Side-chain changes in a minibinder against ATP synthase subunit E

The target was ATP synthase subunit E from Bacteroidales, represented by this sequence: MDAKIRELTDKIFNEGVEKGKLEADRLVADAQSKSDEMLNQAKAEAERIIRDAEKRSDELKKNVEAELKLYAAQTLDALKASVANSITDKIAQGNVKAAAEDPNFMREVIRKIVENWTPGNDVVIETADAKGLEEYFASNAKDLLNKGVTINEVAGTATNFVLKPADGSYKIQFGEEELKSFFQSFLRPRLVEMLF

The starting binder had this sequence: GPYYDPENLEGLFEALSMRAFVKDDDGNEYILEASVYQSIETGKLAVRLESDGEIADDLKADVMDIAAQSYKILAAQL

All structures and binding effects described here were predicted by computation, and none was measured in an experiment.

The first trial made the change Q38E in the binder's second strand, and it ranked about level with the start. Gln38 had no lasting contact with the target, and the glutamate only grazed the target's Arg190. A backbone hydrogen bond between binder Glu14 and target Ser185 disappeared without evident cost. The starting design remained the incumbent, the best so far.

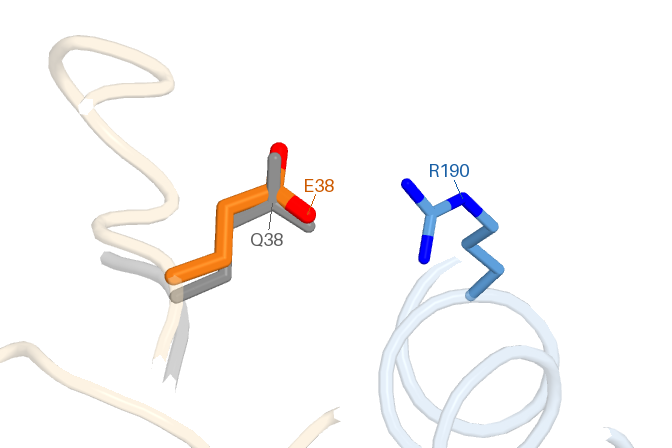
Q38E is shown with the old side chain in gray, the new one in orange and the target's Arg190 in blue. These views use one predicted model apiece and draw its polar contacts as dashes; only those that persist from model to model count as bonds in the text.

Next came I73A, in the binder's helix, and predicted affinity was higher. Isoleucine had rested against the target's Val109, Lys112 and Ile113, and alanine kept the first two. Binder Gln77 gained contacts with target Glu108 and Val109, while binder Phe21 lost one with target Gln173. The smaller side chain may have let the two helices settle together more comfortably. This variant became the incumbent.

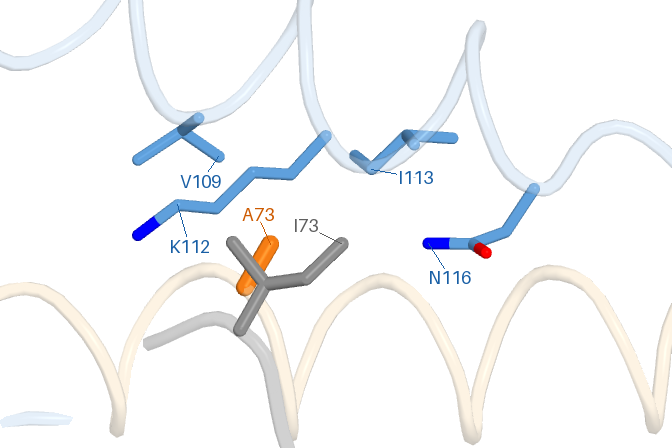
I73A is shown with target residues Val109, Lys112, Ile113 and Asn116.

One position along, L74S ranked far lower. Leucine had reached into a hydrophobic patch formed by the target's Val109, Phe174 and Phe182, whereas serine met only Phe182. A short, polar side chain probably left that patch poorly filled, and the leucine stayed.

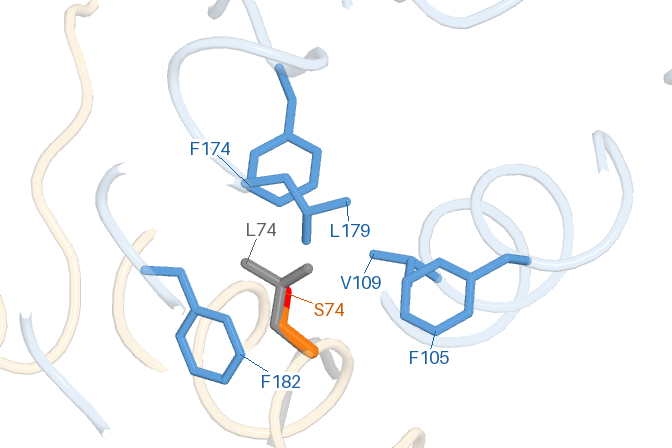
L74S is shown among target residues Phe105, Val109, Phe174, Leu179 and Phe182.

With R19K, in the binder's first strand, predicted affinity was essentially unchanged. The incumbent's arginine only brushed the target, and lysine made a backbone-to-backbone hydrogen bond with target Gln173. Such a bond needs no particular side chain, and arginine had made it in the starting design. Arg19 was retained.

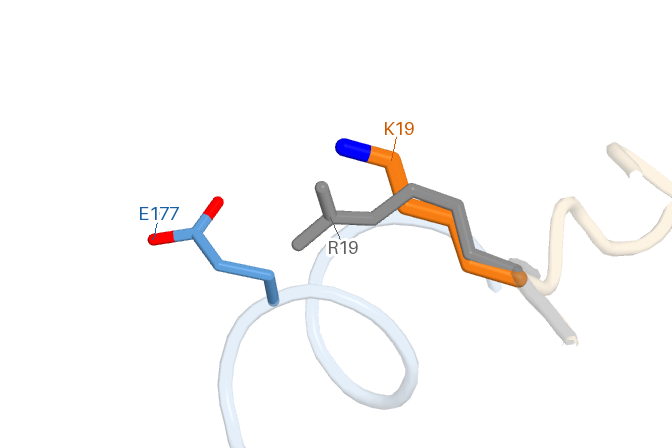
R19K is shown beside the target's Glu177.

The fifth trial, F13E in the same strand, ranked higher. Phenylalanine had lain against the target's Pro189, which glutamate scarcely reached, and binder Phe21 regained its contact with target Gln173. These contacts did not clearly explain the gain, though a charged residue may have suited a partly exposed site. Glu13 joined Ala73 in the incumbent.

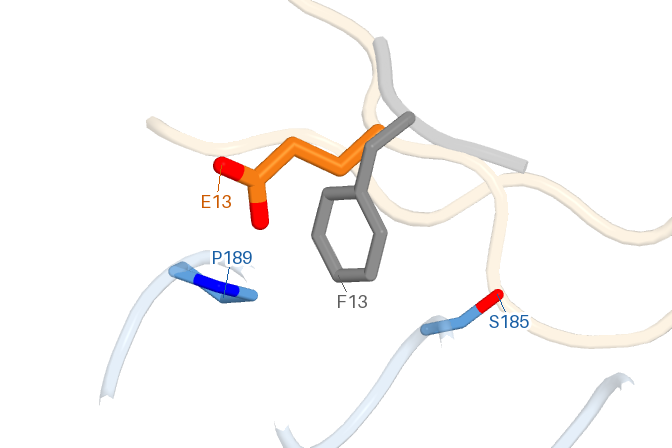
F13E is shown near the target's Ser185 and Pro189.

A73M and Q77W were then made together in the helix, and predicted affinity was far lower. Methionine met the target's Val109 and Lys112, as alanine had. Tryptophan kept glutamine's packing against target Phe105, Glu108 and Val109, but lost its hydrogen bonds to Lys112 and the Phe105 backbone. Contacts shifted elsewhere too, with binder Ser70 trading target Phe174 for Ile113. Added bulk may have displaced the helix, but neither change was tested alone, and both were dropped.

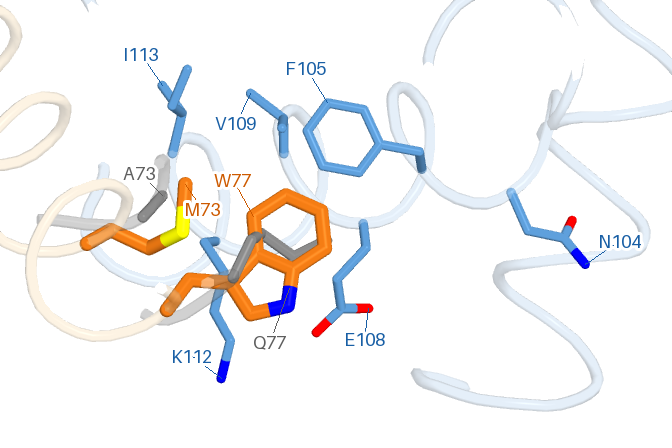
A73M and Q77W are shown with target residues including Phe105, Glu108, Val109 and Lys112.

Another pair, E13D and L59S, left the ranking about where it was. Aspartate gave up the faint contact with target Pro189. In the binder's helix, Leu59 had leaned on target Tyr170, which serine only skimmed. Binder Val22 picked up a contact with that ring, perhaps compensating. Neither change was carried forward.

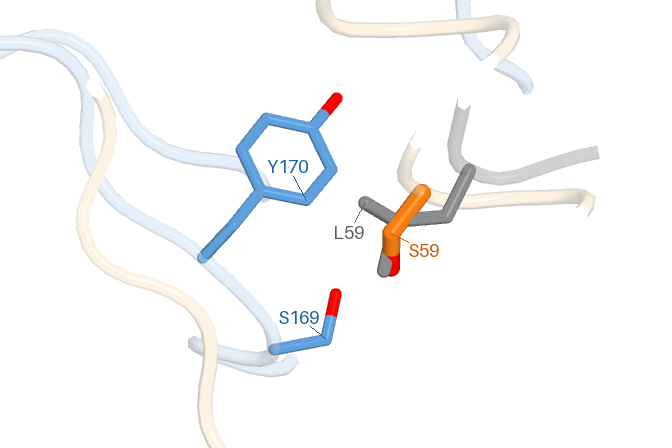
L59S is shown beside the target's Ser169 and Tyr170.

The helix change D65E also ranked alongside the incumbent. Aspartate had made a hydrogen bond to Thr118 in a target loop, and the longer glutamate kept only a glancing contact there. That bond apparently contributed little, and Asp65 stayed.

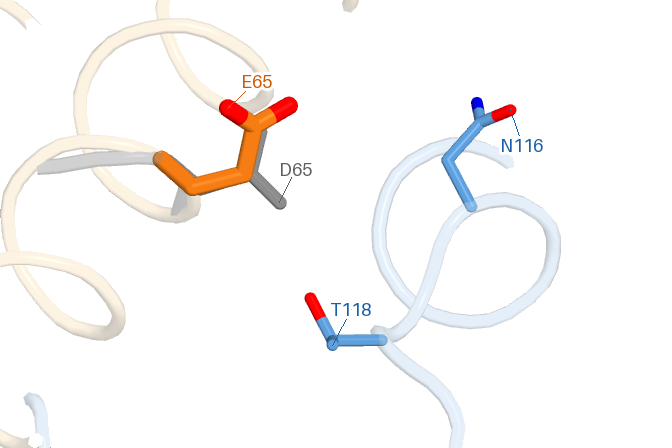
D65E is shown with the target's Asn116 and Thr118.

At the same position, D65T made no appreciable difference to predicted affinity. Threonine likewise lost the bond to target Thr118, and the hydrogen bond from binder Asp62 to target Tyr170 went too. Position 65 therefore seemed not to need a negative charge. The incumbent stood.

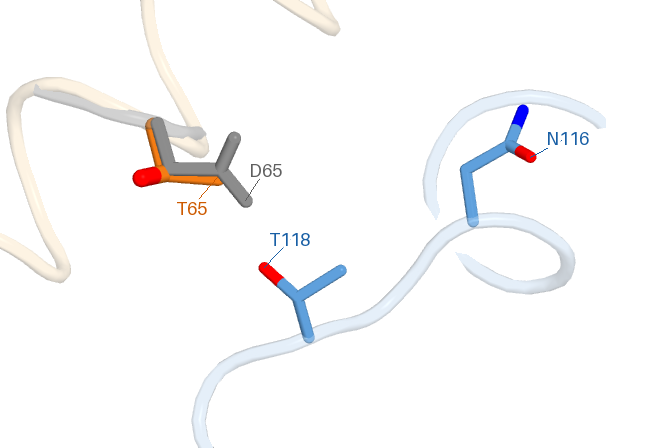
D65T is shown with the target's Asn116 and Thr118.

The tenth trial combined L16Y and A20W in the first strand, and it ranked lower. Tyrosine kept leucine's contact with target Phe182. Tryptophan pressed against target Tyr170 and Ile172, where alanine had hardly made contact. Meanwhile, binder Asp62 lost both its packing and its hydrogen bond with Tyr170, and binder Phe21 parted from target Gln173. The large rings may have crowded their neighbors, although the cost could not be assigned to either one. Both were set aside.

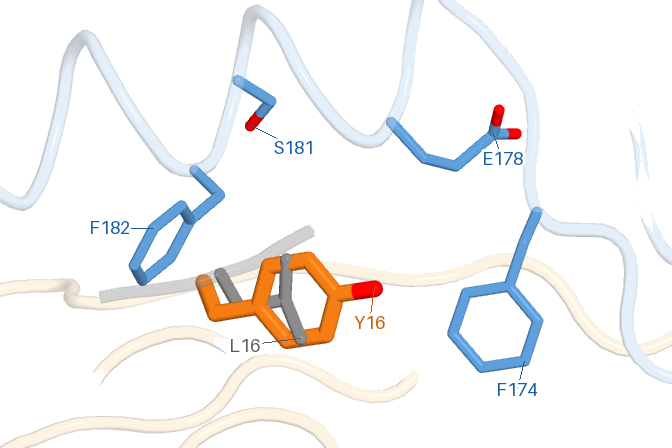
L16Y is shown among target residues Phe174, Glu178, Ser181 and Phe182.

Predicted affinity was lower for D62Y, in the helix. Aspartate had nestled against the target's Pro119 and Tyr170 and hydrogen-bonded to the latter, while tyrosine kept only Pro119. Since the bond had vanished harmlessly with D65T, lost packing or the ring's bulk was the likelier cause. Asp62 was kept.

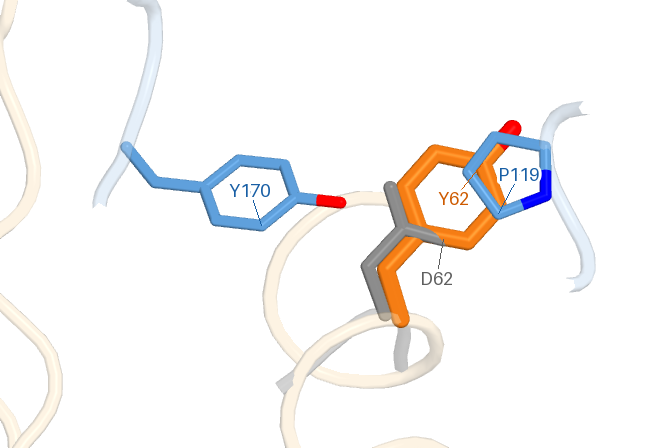
D62Y is shown with the target's Pro119 and Tyr170.

Back in the first strand, F21E ranked about the same as the incumbent. The ring's packing against target Lys171 and Gln173 was lost, but the backbone hydrogen bond with Lys171 survived. Strand pairing seemed to matter more here than the side chain, and the change was not adopted.

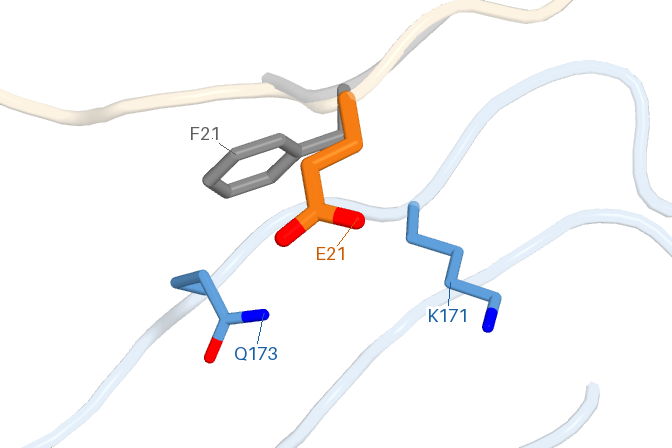
F21E is shown beside the target's Lys171 and Gln173.

The next trial paired K23L in the first strand with I66F in the helix, and predicted affinity was higher. Leucine preserved lysine's backbone hydrogen bond with target Ser169. Ile66 had contacted the target's Trp117, Tyr170 and Ile172; phenylalanine left Tyr170, kept the other two and added Ile113, Leu163 and Phe174. Binder Asp62 and Asp65 also gained contacts with target Trp117, and binder Ser17 gained a hydrogen bond to target Ser181. Fuller occupation of a hydrophobic pocket was a plausible reason, though no variant separated the two changes. Both entered the incumbent.

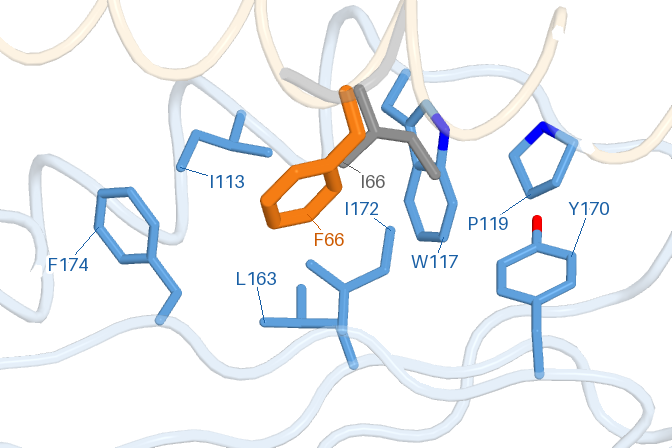
I66F is shown among target residues Ile113, Trp117, Pro119, Leu163, Tyr170, Ile172 and Phe174.

L16R, in the first strand, ranked lower than this new incumbent. Leucine had sat against the target's Glu178 and Phe182, and arginine made only fleeting contact with them and their neighbors. The backbone bond between binder Arg19 and target Gln173 was also lost. Despite the nearby glutamate, the site appeared to prefer compact nonpolar packing to a long, charged chain, and Leu16 stayed.

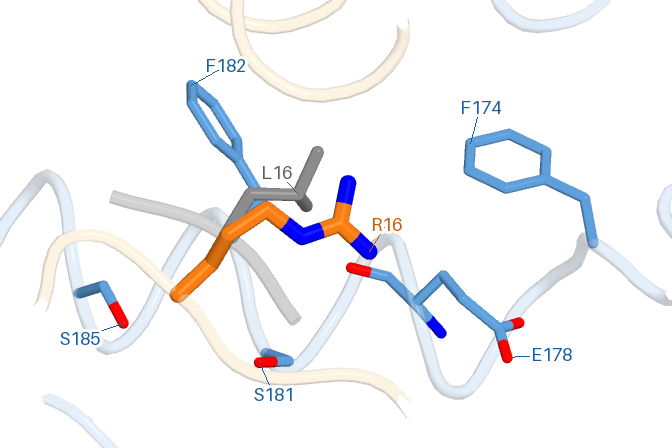
L16R is shown with target residues Phe174, Glu178, Ser181, Phe182 and Ser185.

When L16H was combined with D65F, predicted affinity was lower. Histidine kept target Glu178 but lost Phe182, while Phe65 added target Asn116 to the existing Trp117 contact. Along the binder's strand, Met18 moved from target Phe174 to Ile172, and Arg19 again lost its bond with Gln173. The resemblance to L16R pointed toward position 16 without proving it responsible. Neither change was kept.

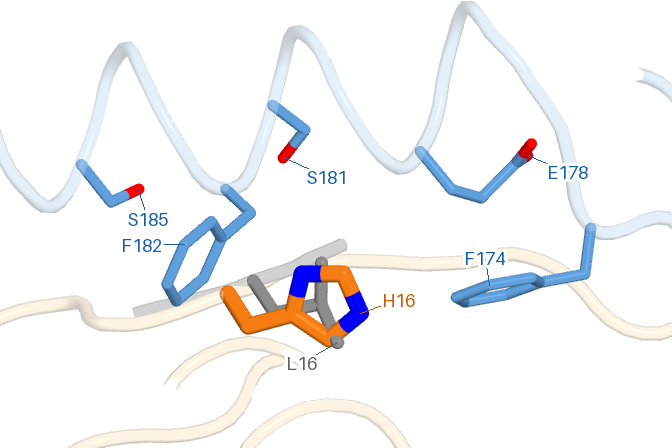
L16H is shown with target residues Phe174, Glu178, Ser181, Phe182 and Ser185.

The helix change A76Y ranked roughly even with the incumbent. Alanine and tyrosine both lay against target Lys112, so the larger side chain found no new partner, and Ala76 remained.

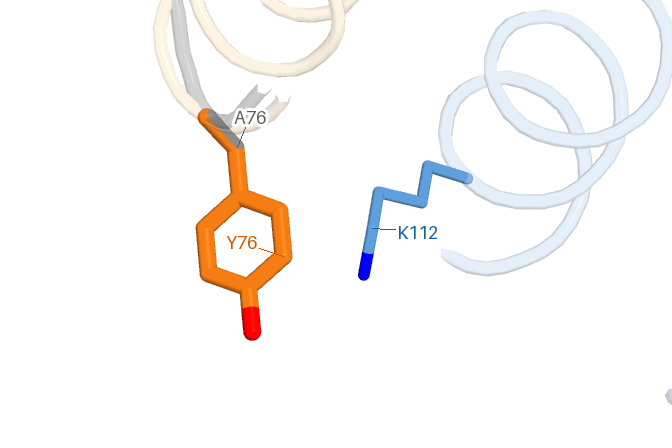
A76Y is shown beside the target's Lys112.

The best design overall carried F13E, K23L, I66F and I73A. It ranked far higher than the start, and its interface was predicted with confidence. Its sequence was: GPYYDPENLEGLEEALSMRAFVLDDDGNEYILEASVYQSIETGKLAVRLESDGEIADDLKADVMDFAAQSYKALAAQL

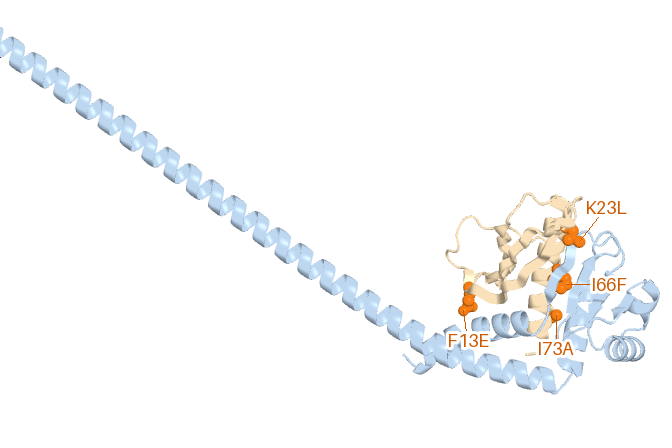
The whole final complex is shown with the target in pale blue, the binder in pale orange and the side chains that differ from the start as orange spheres.

Taken together, the predictions favored a binder that paired one strand with the target's Ser169, Lys171 and Gln173 and laid a helix across the adjoining hydrophobic surface. Binder positions 19, 21 and 23 paired through the backbone and tolerated the substitutions tried. The packing positions were more selective: leucine at 74 against target Val109, Phe174 and Phe182, leucine at 16 against Phe182, and probably phenylalanine at 66 in the pocket by Trp117. The predictions also favored a small residue at binder position 73, aspartate at 62 beside target Tyr170, and an acidic residue over phenylalanine at 13. They disfavored serine at 74, arginine at 16, tyrosine at 62, and paired increases in bulk at 16 and 20 or at 73 and 77.